The starting design is a 63-residue minibinder that lays two helices against a bacterial Roadblock/LAMTOR2 domain-containing protein. All structures and binding changes described here come from a prediction model, and none was measured in the lab.

Target: MEKIQQILKNLSQELPGYVAGAIVEGEEGLTVVEERKVPDIDVQISAAYSVESLKFQERIVSSLNSSDKPKFILSISNNYLIITQPINNSNFYLHIITNREKSSLGIIIALLSRYEQILNKAISDWVL

Starting design: NPEIEEAIEIVKRIVGTLQAIKYRLEAMEPGDEVEEAKEETQEMIFDAVLLAMNLRKLDRALQ

This is the structural model for those sequences.
């Protein structure tokens, strides 16, 4: 349990431009842990909307190929890059907000790929 | 099952309250007692999320 919070803390320290992040249980929409570098950001609200957005994207992708699934959602605003992705083989989601000026999509994708595996193991250990 | 759905909604409100408590603790002056309370609050969040998940599994099993 403490491992999941620490893993997110480590990600927050490694990802340039990190603003806030959360791990969300996808069926009930419950935030499990969060880590904010910018305390004024309400990451629970953004995570909830982003998980719902990913579920709508599942409908779009499924309409093209019924067995296909989205890998993640990227939202680009004037100030932010926002990534939401499933944690593989779980019903949990990783939601990350970064400062657009200080971050790079390539770095975000590479780090989240690595952290997804770490988080999947920690979540499996906790849920068992 | 409407009783299980109600229980899940109660747990979701508990999680929201615990998250709000965690935010208030994060705004407090650092110290051993504050850090212990943060850890206890986070442990309650983990347990409450597990409870909600298990209630949903039970609801499906009774369908």
């Amino acid at each position: 349990m403490e491992k999941i919070q620490q893993i997110l803390k480590n990600l927050s320290q490694e990802l340039p431009g990190y603003v806030a992040g959360a791990i969300v249980e996808g069926e009930e929409g419950l935030t499990v842990v969060e880590e904010r570098k910018v305390p004024d950001i309400d990451v629970q609200i953004s995570a909830a909307y982003s998980v719902e957005s990913l579920k709508f994207q599942e409908r779009i992708v499924s309409s093209l190929n019924s067995s296909d699934k989205p890998k993640f959602i990227l939202s680009i605003s004037n100030n932010y890059l926002i990534i939401t992705q499933p944690i593989n083989n779980s019903n949990f989601y990783l939601h990350i907000i970064t400062n657009r000026e200080k971050s790079s999509l390539g770095i975000i994708i590479a780090l989240l790929s690595r952290y997804e595996q770490i988080l999947n193991k920690a979540i499996s250990d906790w849920v068992l | 099952n409407p009783e299980i759905e109600e229980a899940i909604e109660i747990v979701k409100r508990i999680v929201g309250t615990l998250q709000a408590i965690k935010y208030r603790l994060e705004a407090m002056e650092p110290g051993d007692e504050v850090e212990e309370a943060k850890e206890e609050t986070q442990e309650m969040i983990f347990d409450a999320v597990l409870l909600a998940m298990n209630l949903r599994k039970l609801d499906r099993a009774l369908q």

Binder helix 1 runs along the target's strands. Its Val15 rests on Leu30, Gln19 hydrogen-bonds to the Thr31 backbone, and Tyr23 and Glu26 reach Arg36. On helix 2, Gln42 hydrogen-bonds to the target's Val32 backbone, while Ile45, Phe46, Val49, Leu50 and Met53 cover a largely nonpolar patch that includes Val32, Trp126 and Val127. The binder's Lys12, Arg56 and Arg60 form salt bridges with an acidic target loop, Glu27 and Glu28.

Each step mutates the working design, meaning the best one so far.

## Step 1: Position 52

Per the model, binding after Ala52Glu moves sharply downward from the starting design. The alanine, on helix 2, only grazes the target's Leu30. Glutamate presses against Leu30 and Glu28, bringing its negative charge close to both Glu25 and Glu28. Repulsion is the likely cause, and alanine stays.

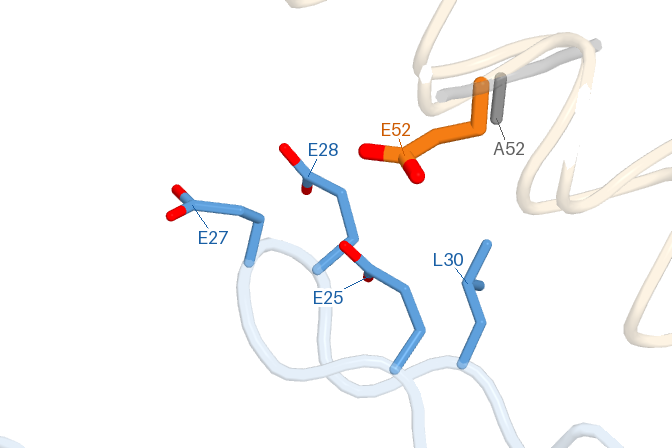
Ala52Glu near the target's Glu25, Glu27, Glu28 and Leu30, with the old side chain gray, the new one orange and target residues blue. The close-ups each come from a single predicted structure, whose polar contacts are dashed; only those that persist from model to model count as bonds in the text.

## Step 2: Position 42

It seems that the Gln42Tyr variant binds less strongly than the working design in the prediction. Tyrosine leans on the target's Gln5 but gives up the hydrogen bond to the Val32 backbone. An amide suits the exposed edge of a strand, and ring packing appears to be a poor substitute. Gln42 remains.

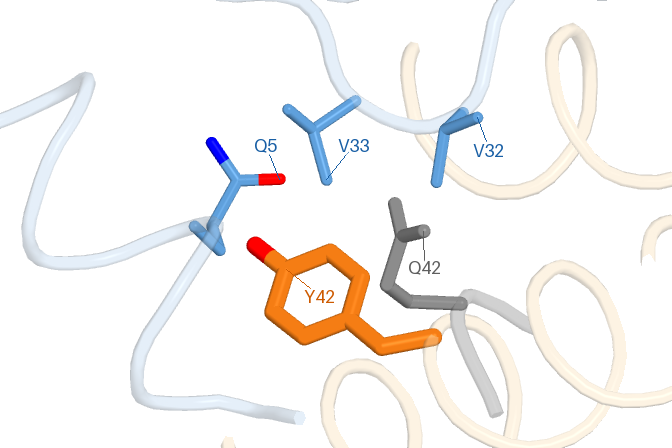
Gln42Tyr beside the target's Gln5, Val32 and Val33.

## Step 3: Position 46

Introducing Phe46Met raises the binder's predicted affinity. Phenylalanine touches the target's Met1, Ile4, Val32, Val33 and Trp126, whereas methionine keeps only Val32 and Trp126. A flexible side chain may settle more easily here, but the reduced contact does not itself explain the gain. Met46 enters the working design.

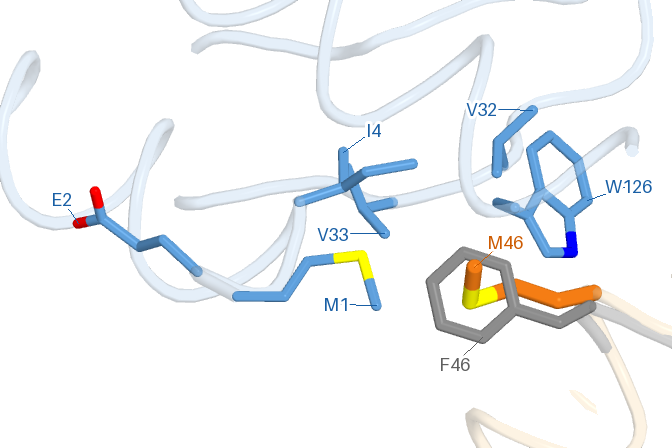
Phe46Met among the target's Met1, Glu2, Ile4, Val32, Val33 and Trp126.

## Step 4: Position 16

Predicted affinity after Gly16Ala is essentially unchanged. Neither residue makes steady contact with the target from this spot on helix 1. Alanine generally favors a helix more than glycine does, but no benefit shows, and Gly16 stays.

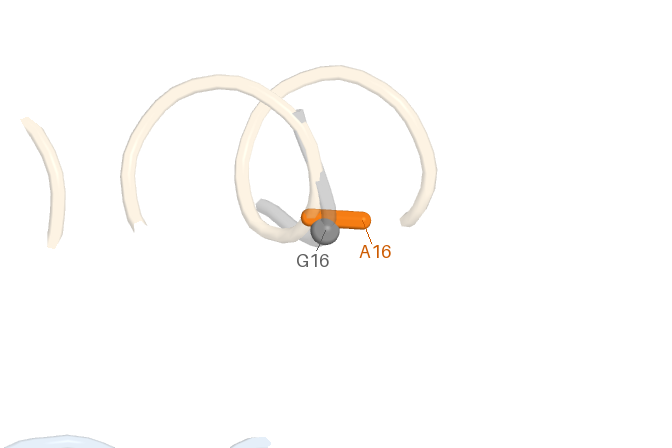
Gly16Ala, with no target residue close enough to draw.

## Step 5: Position 45

As far as modelled binding goes, Ile45Val is neutral. Both side chains only brush the target's Thr31 and Val32, so isoleucine's extra carbon seems dispensable. The working design keeps Ile45.

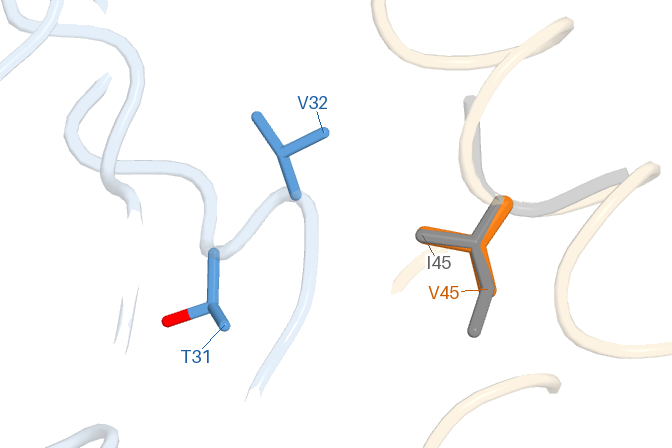
Ile45Val next to the target's Thr31 and Val32.

## Step 6: Positions 26 and 60

Basically, Glu26Phe + Arg60Met pushes predicted binding downward. Glu26 loses its salt bridge to the target's Arg36, Arg60 loses its bridge to Glu27, and neither replacement finds a steady contact. The binder's Tyr23 also lets go of Glu34 and Gln44. The lost charge pairs plausibly matter, though their shares cannot be separated. Both mutations are dropped.

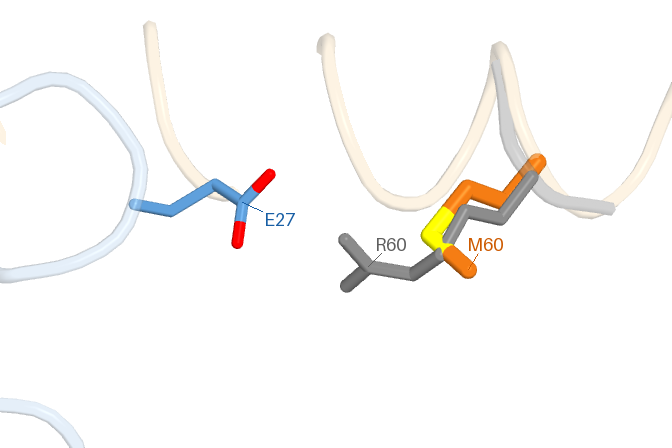
Arg60Met, one of the two mutations, with the target's Glu27.

## Step 7: Position 45

According to the model, binding after Ile45Glu falls far below that of the working design. Glutamate skims the target's Thr31 and Val32 much as isoleucine does, but the binder's Gln19 and Lys22 lose their hydrogen bonds to Thr31 and Gln5. The Lys22 bond also disappears with the harmless valine, so it is a weak explanation. More likely, an unpaired charge is costly in this nonpolar spot. Ile45 stays.

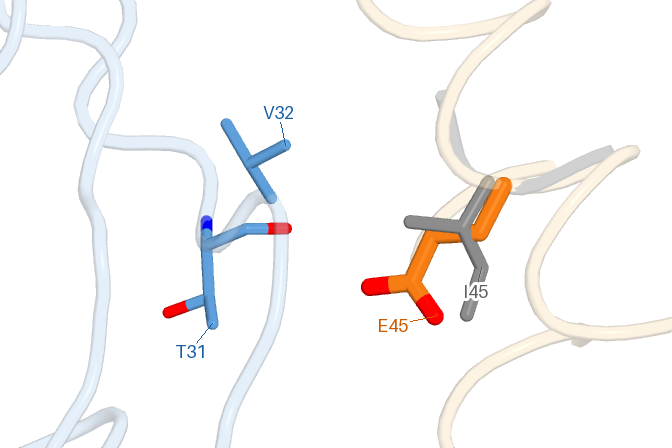
Ile45Glu alongside the target's Thr31 and Val32.

## Step 8: Positions 49 and 60

The Val49Asn + Arg60His variant seems, in the model, to bind less strongly than the working design. Asparagine keeps valine's contacts with the target's Leu30 and Trp126, loses Glu25 and adds a hydrogen bond to the Thr31 backbone. Histidine gives up the salt bridge to Glu27. Either a polar group in the nonpolar patch or the missing bridge could be responsible, and neither mutation is kept.

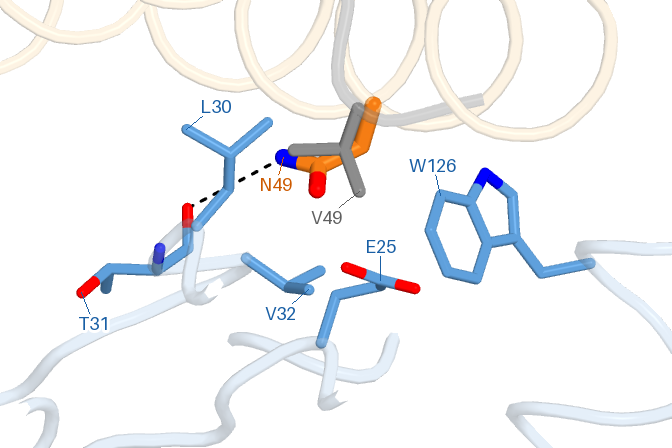
Val49Asn among the target's Glu25, Leu30, Thr31, Val32 and Trp126.

## Step 9: Position 23

Introducing Tyr23Lys leaves predicted affinity about where it was. Tyrosine hydrogen-bonds to the target's Glu34 and Gln44 and lies against Glu34 and Arg36. Lysine retains only the Arg36 contact and forms no salt bridge. Those tyrosine hydrogen bonds therefore appear to add little, though Tyr23 stays in the working design.

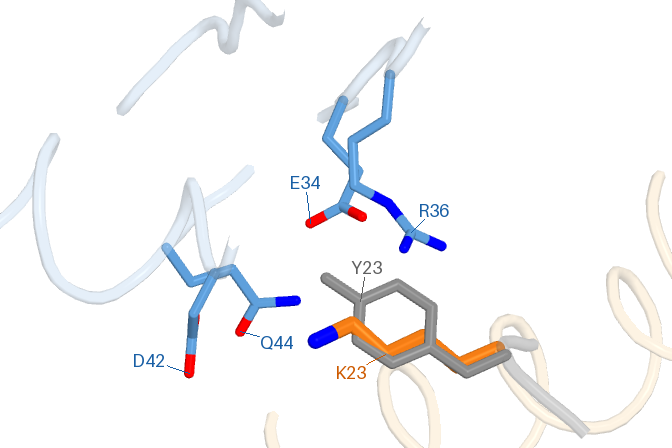
Tyr23Lys facing the target's Glu34, Arg36, Asp42 and Gln44.

## Step 10: Position 26

Computed affinity after Glu26Asp is about the same. The shorter acid still forms the salt bridge with the target's Arg36, which suggests some tolerance in reach. Glu26 is retained.

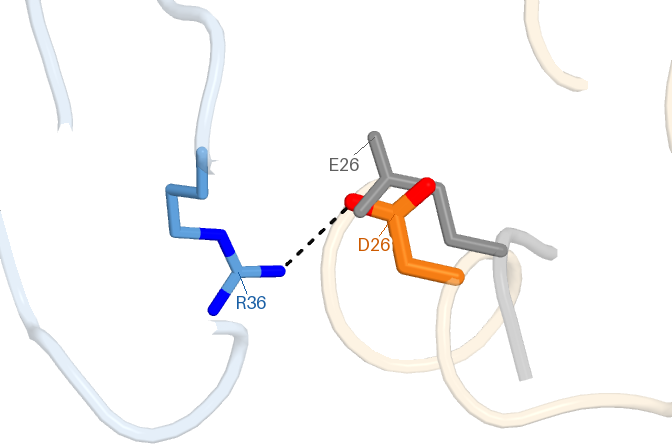
Glu26Asp with the target's Arg36.

## Step 11: Position 42

For predicted binding, Gln42Trp is strongly detrimental. Like tyrosine, tryptophan rests on the target's Gln5 and forfeits the Val32 backbone hydrogen bond. The binder's Lys22 also loses Gln5, and Met46 loses Val32. The greater penalty with the larger ring suggests crowding on top of the missing bond. Gln42 stays.

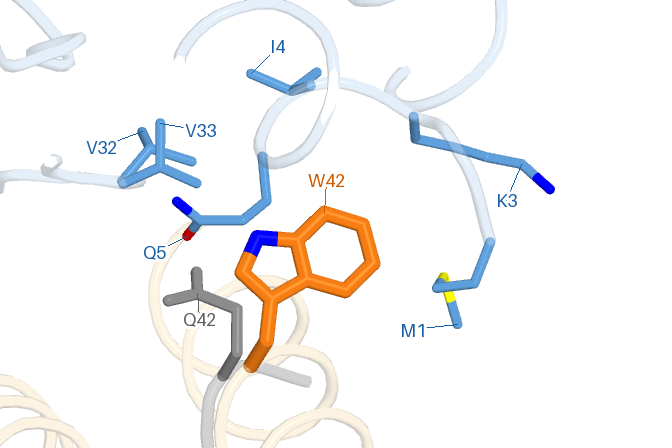
Gln42Trp near the target's Met1, Lys3, Ile4, Gln5, Val32 and Val33.

## Step 12: Positions 19 and 46

Gln19Asn + Met46Tyr pushes modelled binding upward. Asparagine preserves the hydrogen bond to the target's Thr31 backbone and now also nestles against that residue. Tyrosine adds Ile4 and Val33 to methionine's contacts and hydrogen-bonds to the Gln5 backbone, which the original phenylalanine, lacking a hydroxyl, could not do. Meanwhile, the binder's Tyr23 releases Glu34 and Gln44.

A ring with a polar tip plausibly suits this site, but neither mutation is tested alone, so the credit belongs to the pair. Both join the working design.

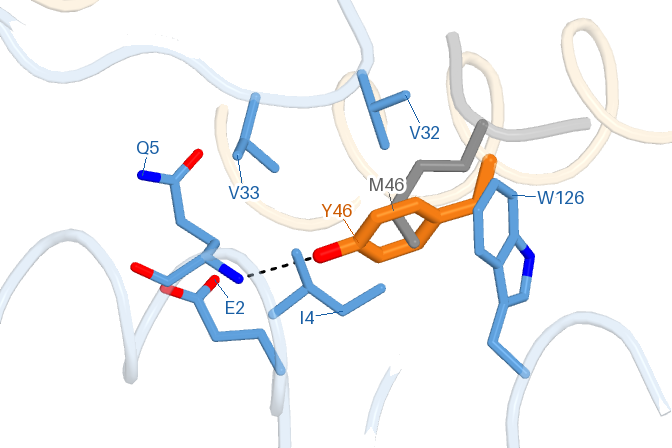
Met46Tyr among the target's Glu2, Ile4, Gln5, Val32, Val33 and Trp126.

## Step 13: Positions 22 and 50

Per the model, binding after Lys22Gln + Leu50Arg moves steeply downward. Gln22 fails to keep lysine's hydrogen bond to the target's Gln5. Arg50 trades leucine's packing against Trp126 and Val127 for a hydrogen bond to the Trp126 backbone. Since step 5 loses the Lys22 bond without harm, the missing nonpolar contact is the likelier cause, though it is not isolated. Both mutations are discarded.

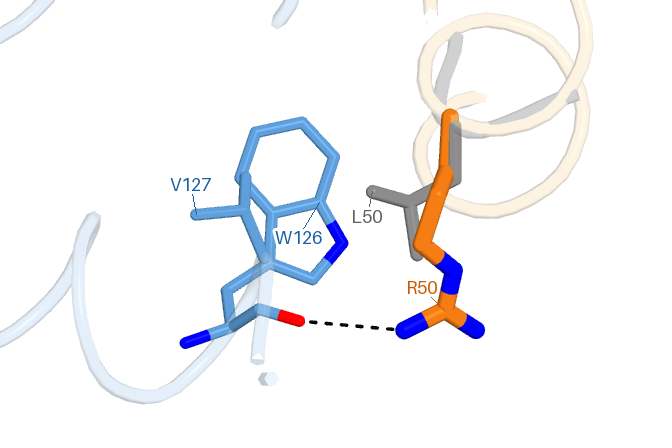
Leu50Arg beside the target's Trp126 and Val127.

## Step 14: Positions 42 and 52

It seems from the prediction that the Gln42Met + Ala52Leu variant binds far less strongly than the working design. Methionine touches the target's Val33 but cannot supply the Val32 backbone hydrogen bond. Leucine pushes up against Glu28, and the binder's Lys12 and Asn19 lose some packing. The lost bond, extra bulk at the acidic loop, or both could account for this. Gln42 and Ala52 remain.

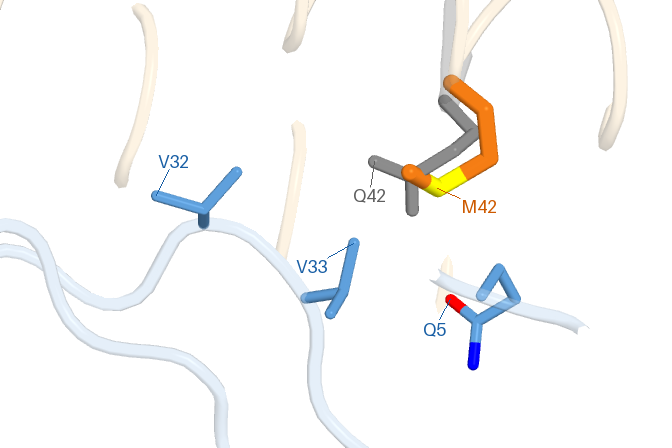
Gln42Met with the target's Gln5, Val32 and Val33.

## Step 15: Position 23

Introducing Tyr23Arg raises the expected affinity. By now, tyrosine lies against the target's Arg36 and hydrogen-bonds to the Pro39 backbone. Arginine forms salt bridges with Glu34 and Asp42, despite sitting near the like-charged Arg36, and the binder's Glu26 regains its bridge to Arg36.

Lysine was neutral here, albeit in an earlier design, so charge alone seems insufficient. Arginine's longer reach and broad guanidinium group probably let it span both acids. Arg23 is carried forward.

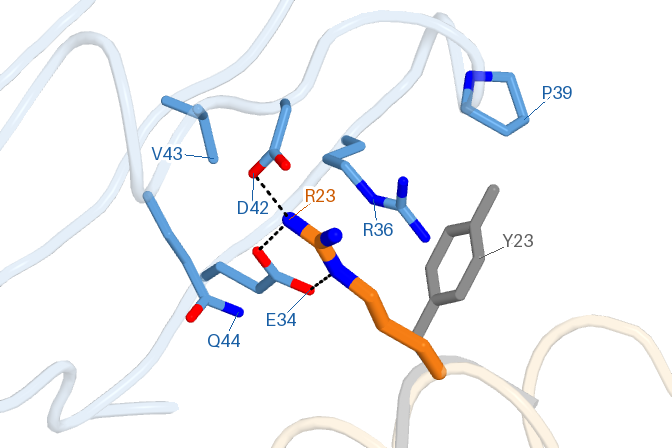
Tyr23Arg among the target's Glu34, Arg36, Pro39, Asp42, Val43 and Gln44.

## Step 16: Positions 12 and 43

Predicted affinity after Lys12Arg + Glu43Gln is effectively unchanged. Arginine preserves the salt bridge to the target's Glu28 and the contact with Leu30, while glutamine loses the bridge to Lys3. That bridge looks dispensable, unless the two mutations offset each other. Neither is adopted.

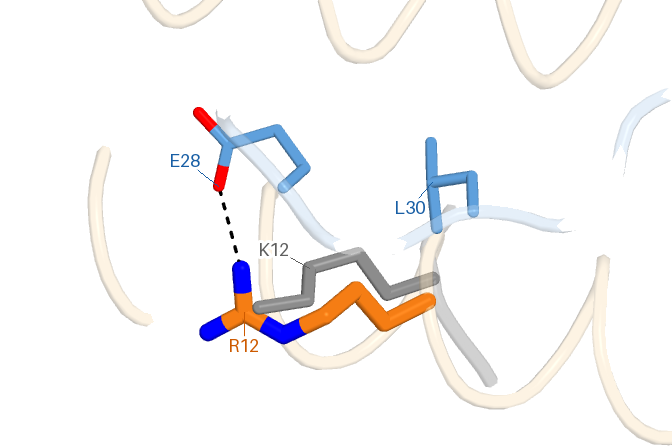
Lys12Arg next to the target's Glu28 and Leu30.

## What the predictions favor

The best design is the one from step 15, which differs from the start by Gln19Asn + Tyr23Arg + Phe46Tyr. It is predicted to bind far better than the starting design, and its modelled interface is confident.

Final design: NPEIEEAIEIVKRIVGTLNAIKRRLEAMEPGDEVEEAKEETQEMIYDAVLLAMNLRKLDRALQ

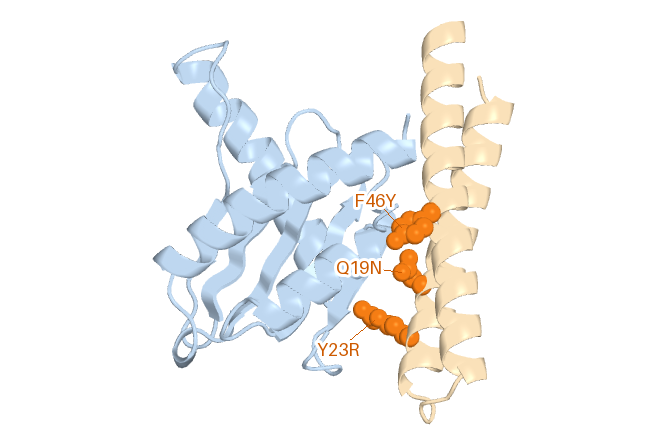
The final complex, with the target pale blue, the binder pale orange and the side chains that differ from the start as orange spheres.

The predictions favor a nonpolar face on helix 2 covering the target's Leu30, Val32, Trp126 and Val127. That means isoleucine or valine at binder position 45 and, on evidence from paired mutations, keeping Val49 and Leu50. At 46, methionine beats phenylalanine, and tyrosine does better still when accompanied by Asn19. Around this face, amides at 19 and 42 hydrogen-bond to the target's strand backbone, and every variant that replaces Gln42 fares worse.

At the rim, the favored charges complement the target's. Binder Arg23 spans Glu34 and Asp42, either acid at 26 pairs with Arg36, and a basic residue at 12 joins Arg56 and Arg60 at the Glu27–Glu28 loop. Arg60 is replaced only in pairs, and Arg56, Val15 and Met53 are untested, so their support comes mainly from their contacts.

The model argues against aromatic rings at binder position 42 and glutamate at 45 or 52. More tentatively, it favors keeping 52 small and avoiding polar residues at 49 and 50, even when they offer a new hydrogen bond.